Mutating a minibinder against a LAGLIDADG homing endonuclease

The target was a homing endonuclease LAGLIDADG domain-containing protein from Chloroflexota, possibly a single domain of it.

Target sequence: MKHTHEDKPKTSGISDFDLGYIMGIIVGEGSFTGDWRNPCLQIKLHQRDLAVLEFLQNALGGKIYGPYHHGDRHYSMWILRGDELDQAVDLFVRHLPPSHRRSQFLAWLAKYAQWSERYADYLRPTNNPESIS

Starting binder sequence: SLADGLSEEEAQEFYHELSNRMFAVADELIERYQPDDPADFARRSGYGEDSPEYLLYAAWHRQVFGGEIDDEDVLAVVAYFESQ

Folding the sequences together gives this model.
């Protein structure tokens, strides 16, 4: 066992290749959901693909649940929420490609913008990063 | 409801914290009982279906496996924390 405590890199340091891979996974498998007023992103994969969920956890954070055994099916779930999800949403706004999933993401973002100034800001046509001095 | 009389900002903070605490408790119940579903939770834990523990776990399970949860689930989760 190498390390039991490690930093969780969020969106920083993600290579362009890994970013494209993440966006592809979200397009194919992402479920944008939530509770009451809190957004949530979930991905369920067969247990043989646990390494994909571990990659997502290492890149974006979140928690893996499972394995679950329903008959012969074995699956685990990756769930992203809270501050970690909020940081990942910036990547999705900028990089989630045209797709049915992007349409779902935008509708979900608009829903939760009712209760999040951060999400409402992502929906504006332009962000005004005044870092020029 | 517990959100009655709160500003929109206060209500947002209430629901945010309630969700975080629901997940924290659900994680502990899952670690302890390792249930596959609410019926299995009842069998393994011995909690009745009207118990605060069962109702909190069932709310979590609906969120994770069935999508969004409703106002009755809010009350169930609140009742759990009031019972502690």
């Amino acid at each position: 066992m190498k390390h039991t405590h490690e930093d969780k890199p969020k969106t920083s340091g993600i290579s362009d290749f890994d970013l494209g891979y993440i966006m592809g996974i979200i397009v194919g498998e992402g479920s944008f959901t939530g509770d009451w007023r809190n957004p949530c992103l979930q991905i369920k994969l067969h247990q043989r693909d646990l390494a994909v969920l571990e990659f997502l956890q290492n890149a974006l954070g979140g928690k893996i649940y499972g394995p679950y055994h329903h008959g012969d099916r074995h699956y685990s779930m990756w769930i992203l929420r809270g501050d970690e999800l909020d940081q990942a949403v910036d990547l999705f706004v900028r990089h989630l490609p045209p797709s049915h999933r992007r349409s779902q993401f935008l509708a979900w973002l608009a829903k939760y913008a009712q209760w999040s100034e951060r999400y409402a800001d992502y929906l504006r046509p332009t962000n005004n990063p005044e870092s020029i001095s | 409801s517990l959100a009655d009389g709160l500003s929109e900002e206060e209500a947002q903070e209430f629901y945010h914290e309630l969700s975080n605490r629901m997940f924290a408790v659900a994680d502990e119940l899952i670690e302890r009982y390792q249930p596959d579903d609410p019926a299995d939770f009842a069998r393994r834990s011995g909690y009745g279906e009207d118990s605060p523990e069962y109702l909190l776990y069932a709310a979590w399970h609906r969120q994770v496996f069935g999508g969004e949860i409703d106002d009755e689930d809010v009350l169930a989760v609140v009742a759990y924390f009031e019972s502690q």

All structures and binding outcomes described here were predicted by computation, not measured.

The first mutant, L18R, replaced a leucine in the binder's first helix that rested against target Trp36. It was disfavored by the calculation, so the starting design remained the current lead. Arg18 found no steady partner, and binder Met22 also lost touch with Trp36. A charged side chain was probably a poor substitute for hydrocarbon beside this aromatic ring.

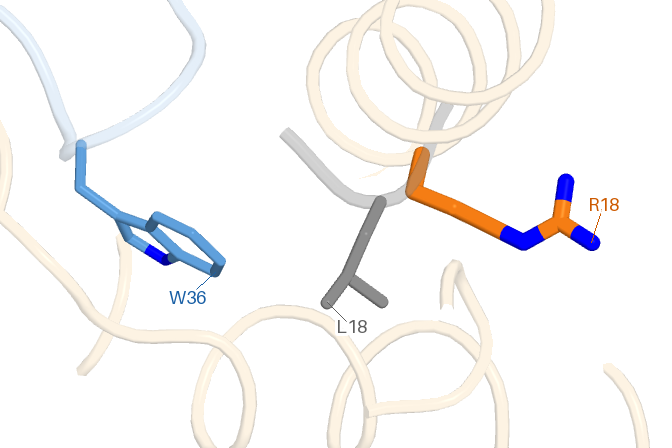
L18R beside target Trp36, with the old side chain gray, the new one orange and target residues blue, as in all close-ups. In every panel, a dashed line is a polar contact in that particular model; only those that persist from model to model count as bonds in the text.

F23W enlarged a ring in the same helix that lay against target Arg81. Predicted affinity was higher, and this mutant became the current lead. Trp23 kept Arg81 and also reached target Tyr65 and Ile79, while nearby hydrogen bonds rearranged. The broader indole ring likely covered nonpolar surface that phenylalanine had left exposed.

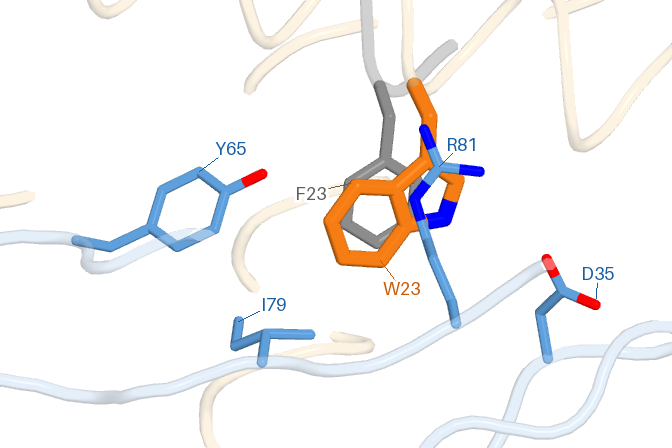
F23W with target Asp35, Tyr65, Ile79 and Arg81.

W23R then exchanged that tryptophan, with its contacts to target Tyr65, Ile79 and Arg81, for arginine. The predicted effect was strongly negative. Arg23 formed a salt bridge with target Asp35, but gave up Tyr65 and Ile79 and brought its positive charge close to Arg81. The new ion pair apparently could not repay the lost packing and the repulsion.

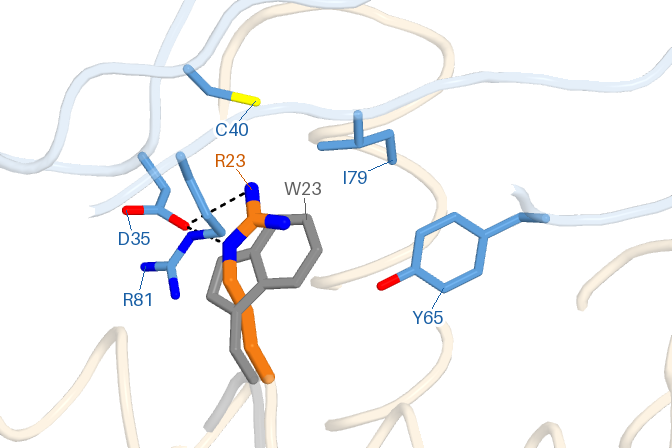
W23R with target Asp35, Cys40, Tyr65, Ile79 and Arg81.

V64M/V74Y altered two binder valines. Val64, in the third helix, touched target Met77 and Ile79 and hydrogen-bonded through its backbone to Gln42; Val74, in the fourth, touched target Trp36. This mutant was expected to be a much weaker binder than the current lead. Met64 added target Tyr65 but lost the Gln42 bond, and Tyr74 left Trp36 to hydrogen-bond with target Asp35 and Asn38. Several first-helix contacts vanished, suggesting that the added bulk shifted the binder.

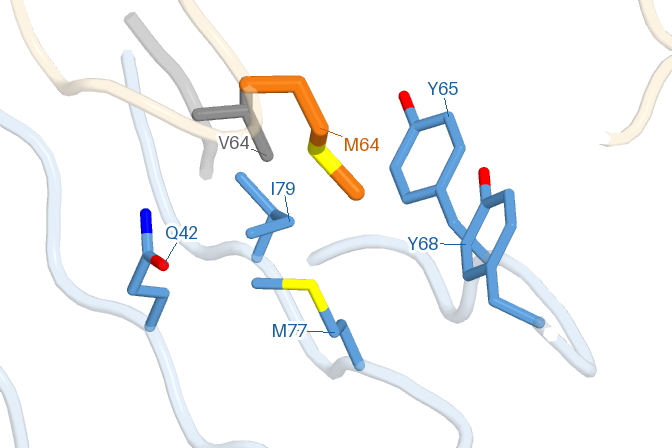
V64M with target Gln42, Tyr65, Tyr68, Met77 and Ile79.

In H16K/D36N, the first-helix histidine had touched target Arg37 and hydrogen-bonded to Asn38, while the loop aspartate had only grazed target Pro67, Tyr68 and His69. The calculation favored the pair, making this the current lead. Lys16 retained a backbone bond to Asn38 and reached the backbone of target Trp115. Binder Asn36 bonded to the backbone of target His69 and, through its own backbone, to His70. These bonds may have secured both ends of the interface, though neither mutation could be credited alone.

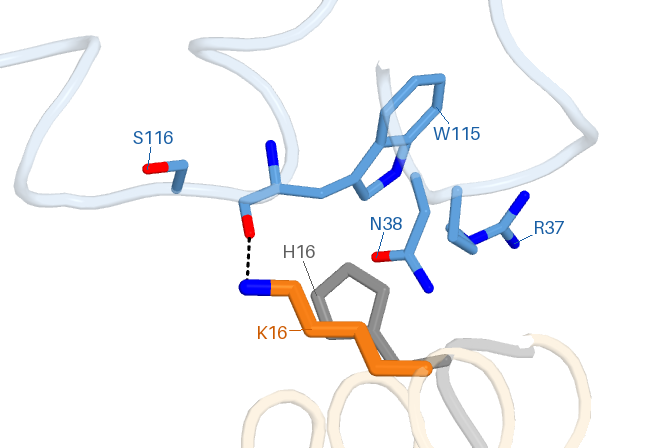
H16K with target Arg37, Asn38, Trp115 and Ser116.

D27E/I30L changed two first-helix residues that lay against target Tyr65, with Asp27 also hydrogen-bonding to it and forming a salt bridge with target Lys63. Predicted affinity was lower, and both mutations were dropped. Leu30 still touched Tyr65, but Glu27 kept only the hydrogen bond. The longer acid may have been less well placed between the two target residues.

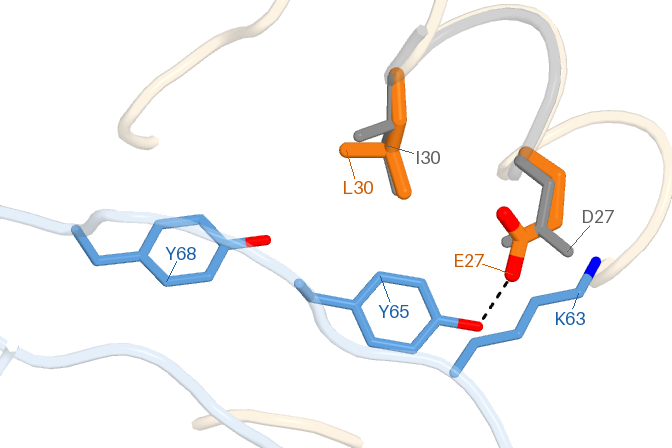
D27E/I30L with target Lys63, Tyr65 and Tyr68.

Q12P put proline in the first helix, where the glutamine had hydrogen-bonded to target Arg37 and touched Trp115. It was predicted to be tolerated, with no gain over the current lead, which was kept. Pro12 had no lasting target contact, so the glutamine's interactions probably contributed little. Proline usually disrupts helices, but may have cost less this near the start of one.

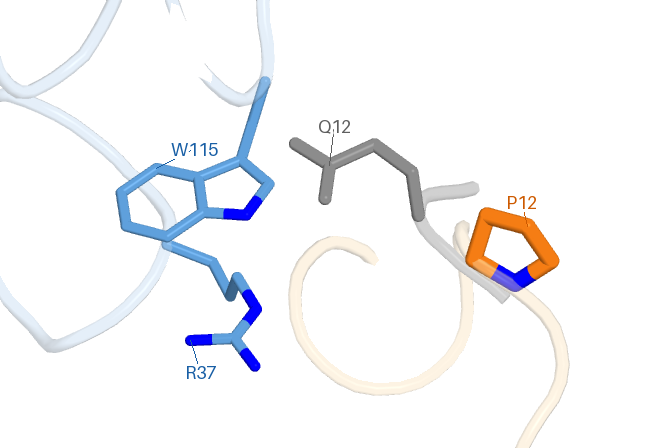
Q12P with target Arg37 and Trp115.

L18W/N36T replaced the binder leucine beside target Trp36 and the asparagine bonded to target His69 and His70. The combination was predicted to be severely damaging. Trp18 merely brushed target Asp35 and Thr36 merely brushed Tyr68, while binder Lys16 came away from Asn38. The indole may have been too large for its site, or threonine ill-shaped for the loop's hydrogen bonds, or both.

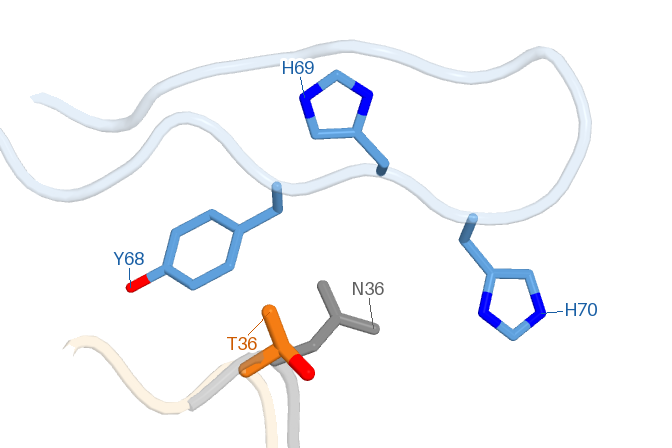
N36T with target Tyr68, His69 and His70.

H61Y/V64S changed a binder histidine at the fringe of target His70, along with the valine that met target Gln42, Met77 and Ile79. Predicted affinity was essentially unchanged, and the current lead stayed. Tyr61 lay against His70 and hydrogen-bonded to it, whereas the small Ser64 kept only glancing contacts. A gain at one position may have offset a loss at the other.

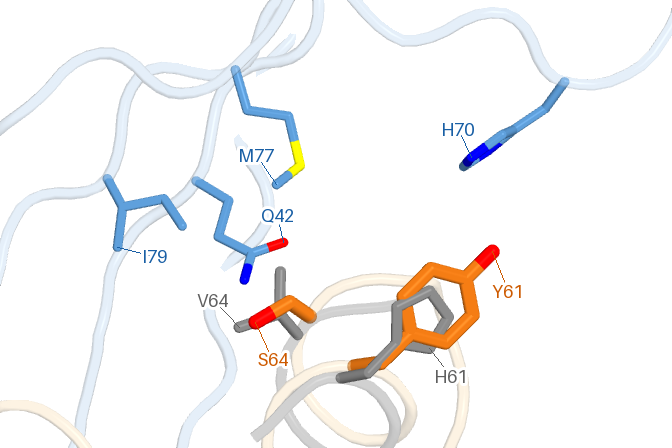
H61Y/V64S with target Gln42, His70, Met77 and Ile79.

D27E/N36D lengthened the binder acid facing target Lys63 and Tyr65 and restored aspartate opposite target His69 and His70. The calculation strongly disfavored it. Both new residues kept their predecessors' interactions, so the local contacts did not explain the result. Farther away, binder Lys16 lost its bonds to target Asn38 and Trp115, hinting at a subtle change in seating.

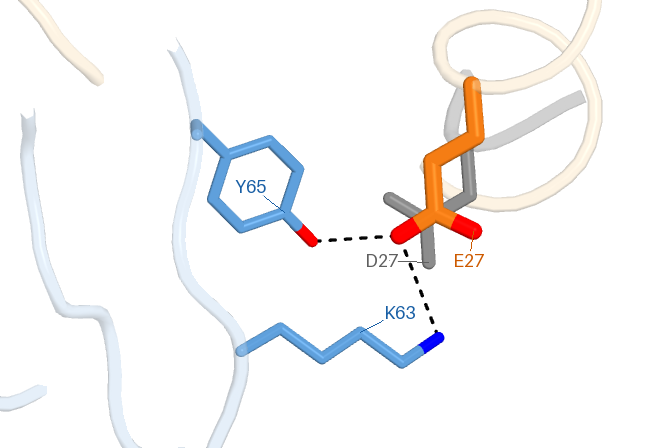
D27E with target Lys63 and Tyr65.

I30V/E31P shortened the binder isoleucine touching target Tyr65 and replaced its neighbor, a glutamate with no stable target contact. A much weaker binder was expected. Val30 lost Tyr65 and only skimmed target Tyr68, Pro31 contacted nothing consistently, and binder Tyr15 and Lys16 lost hydrogen bonds. Proline lacks the backbone NH that a helix needs, so distortion late in the first helix may have compounded the lost packing.

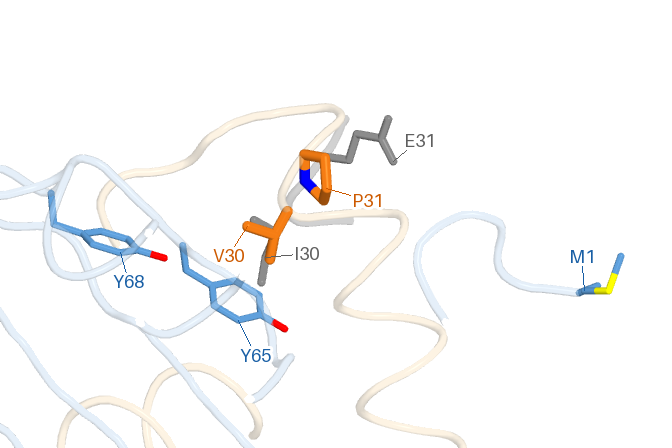
I30V/E31P with target Met1, Tyr65 and Tyr68.

V64Q/V74I revisited the binder valines, the first facing target Gln42, Met77 and Ile79 and the second facing Trp36. The predicted effect was neutral, and neither mutation was kept. Gln64 left Ile79 but still touched Met77 and made hydrogen bonds to target Gln42 and Lys44, while Ile74 stayed against Trp36. Polar contacts plausibly compensated for reduced packing at position 64.

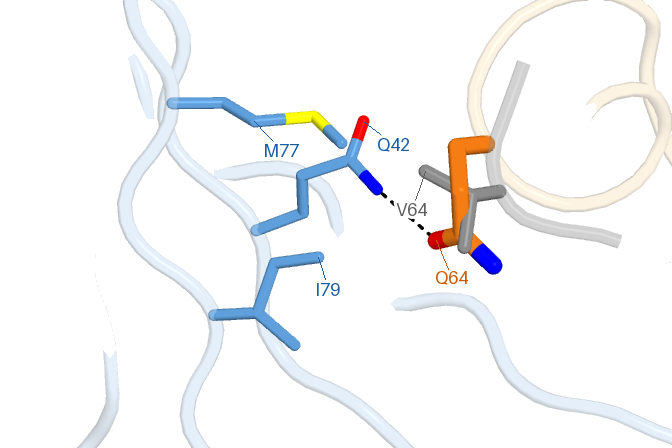
V64Q with target Gln42, Met77 and Ile79.

N36Q added a methylene to the binder loop residue bonded to target His69 and His70. The calculation had no real preference, so asparagine stayed. Gln36 preserved those bonds, added one to the backbone of target Pro67 and touched Tyr68, but binder Ser19 and Asp27 lost some packing. Either amide seemed to suit this stretch of target backbone.

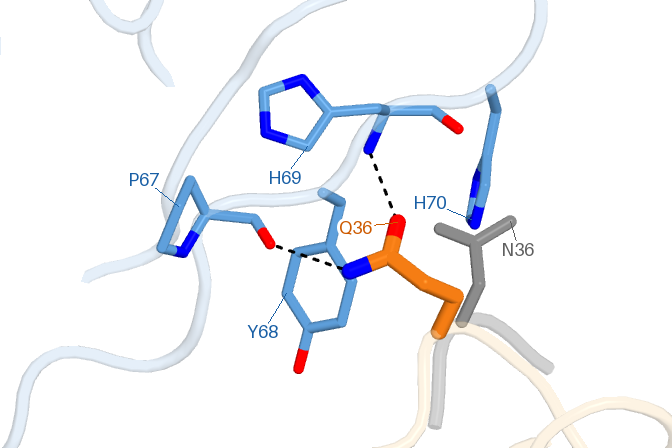
N36Q with target Pro67, Tyr68, His69 and His70.

G67H gave a side chain to a binder loop glycine that had scarcely reached target Thr33. Predicted affinity stayed about level, and the current lead was retained. His67 leaned on Thr33 and hydrogen-bonded to it. A hydrogen bond at the rim often just replaces one to water, which may be why it brought no gain.

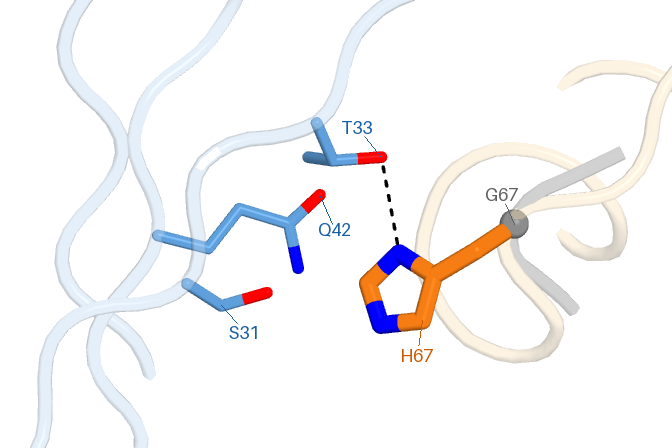
G67H with target Ser31, Thr33 and Gln42.

L18F/F65L replaced the binder leucine beside target Trp36 and the third-helix phenylalanine nestled among target Tyr68, His70, Tyr75 and Met77. The predicted effect was negative. Phe18 still touched Trp36, although nearby Lys16 lost target Asn38. Leu65 made only faint contact with target Lys44 and Tyr75. Emptying that aromatic site was a plausible cause, though Phe18 may have contributed.

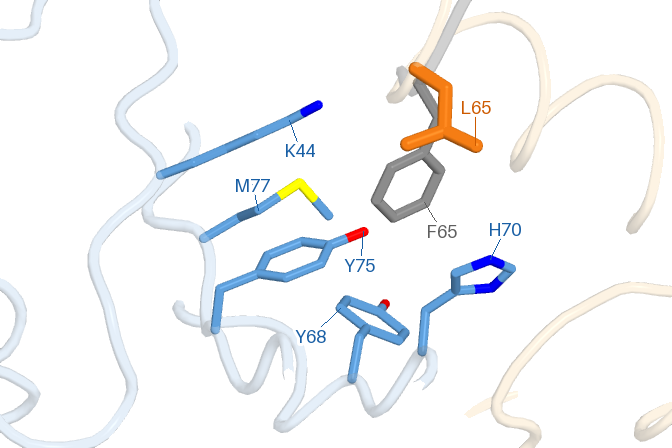
F65L with target Lys44, Tyr68, His70, Tyr75 and Met77.

I69S/D70T altered adjacent binder loop residues, an isoleucine touching target Asp35 and Trp36 and an aspartate with no regular partner. The pair was predicted to be advantageous and was carried forward as the current lead. Ser69 kept only Trp36 and Thr70 stayed clear of the target, so no new contact explained the gain. Removing a nonpolar group and a negative charge from the neighborhood of Asp35 may have helped.

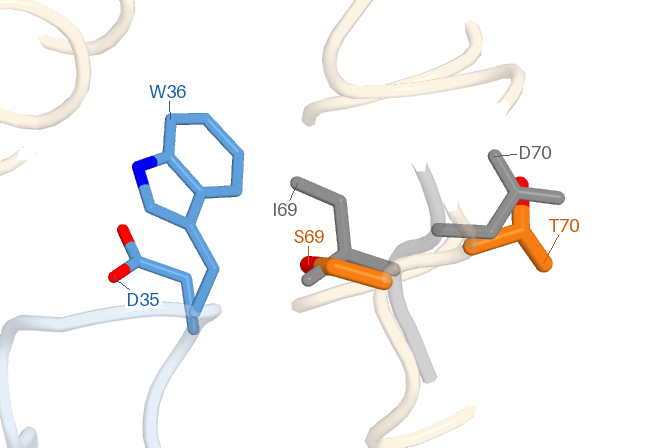
I69S/D70T with target Asp35 and Trp36.

F65M changed only the binder ring that sat among target Tyr68, His70, Tyr75 and Met77. This mutant was expected to be a weaker binder. Met65 held Tyr68 and Met77 but lost His70 and Tyr75. As with leucine earlier, a nonaromatic side chain seemed unable to fill the site as a flat ring did.

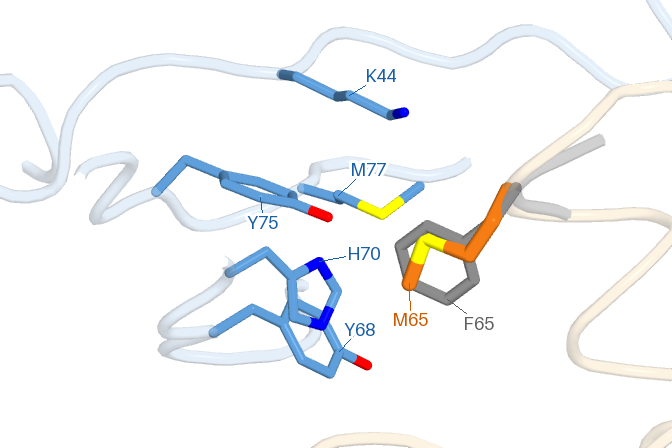
F65M with target Lys44, Tyr68, His70, Tyr75 and Met77.

Y15F removed the hydroxyl from a first-helix tyrosine that lay against target Trp36 and Arg37 and bonded to Trp36 through its backbone. The mutation was predicted to be tolerated but no better, so tyrosine stayed. Phe15 reproduced all these contacts, suggesting that the hydroxyl was dispensable.

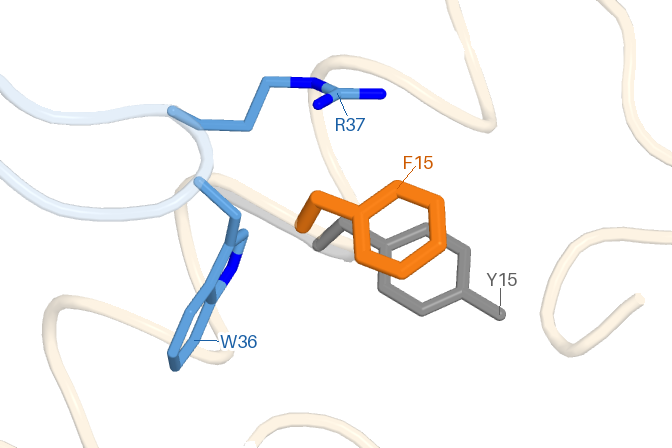
Y15F with target Trp36 and Arg37.

Q12R/S69W enlarged the binder glutamine touching target Trp115 and the serine touching target Trp36. Predicted affinity fell below that of the current lead. Arg12 still met Trp115, but Trp69 lay against target Asp35 instead of Trp36, and binder Tyr15 and Lys16 lost hydrogen bonds. Crowding by the indole was one possibility, and repulsion between Arg12 and target Arg37 another.

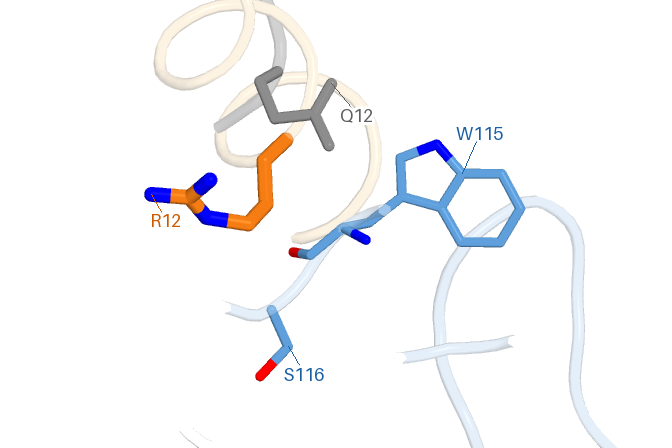
Q12R with target Trp115 and Ser116, with the old binder overlaid on the new pose.

The best design overall carried H16K/F23W/D36N/I69S/D70T. It was expected to be a much stronger binder than the starting design, and its interface was predicted with confidence.

Final binder sequence: SLADGLSEEEAQEFYKELSNRMWAVADELIERYQPNDPADFARRSGYGEDSPEYLLYAAWHRQVFGGESTDEDVLAVVAYFESQ

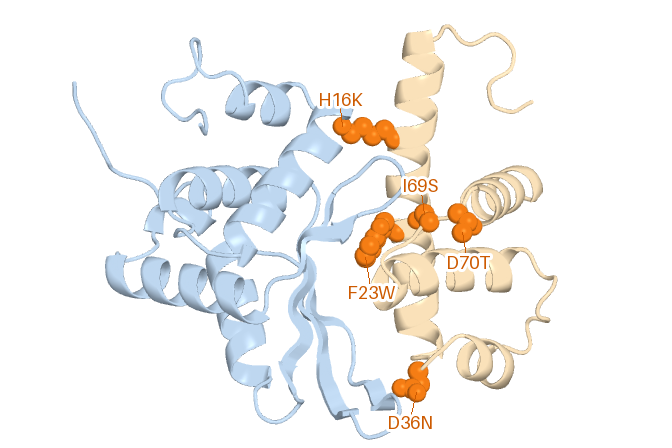
The final complex, with the target pale blue, the binder pale orange and the side chains that differ from the start as orange spheres.

The predictions favored a binder that surrounded target Trp36 with a ring at position 15, modest nonpolar side chains at Leu18, Met22 and Val74, and a small serine at 69. They also favored aromatics at two other sites: tryptophan at 23, spanning target Tyr65, Ile79 and Arg81, and phenylalanine at 65, among target Tyr68, His70, Tyr75 and Met77. Binder Ile30 and Trp60 covered more of target Tyr65.

Around this packing, the favored polar residues were a short acid at binder position 27 for target Lys63 and Tyr65, an amide at 36 for the His69 backbone, and lysine at 16 near Asn38 and Trp115. Much of that evidence came from paired mutations. Binder positions 12 and 67 accepted change, as did 64 in some combinations.

The calculations argued against arginine at binder position 18 or 23 and against removing the ring at 65. Less certainly, they disfavored large aromatics at 18, 69 or 74, glutamate at 27 and proline late in the first helix. Extra hydrogen bonds or salt bridges did not by themselves raise predicted affinity, and the designs that fared best kept their packing against the target's aromatic residues.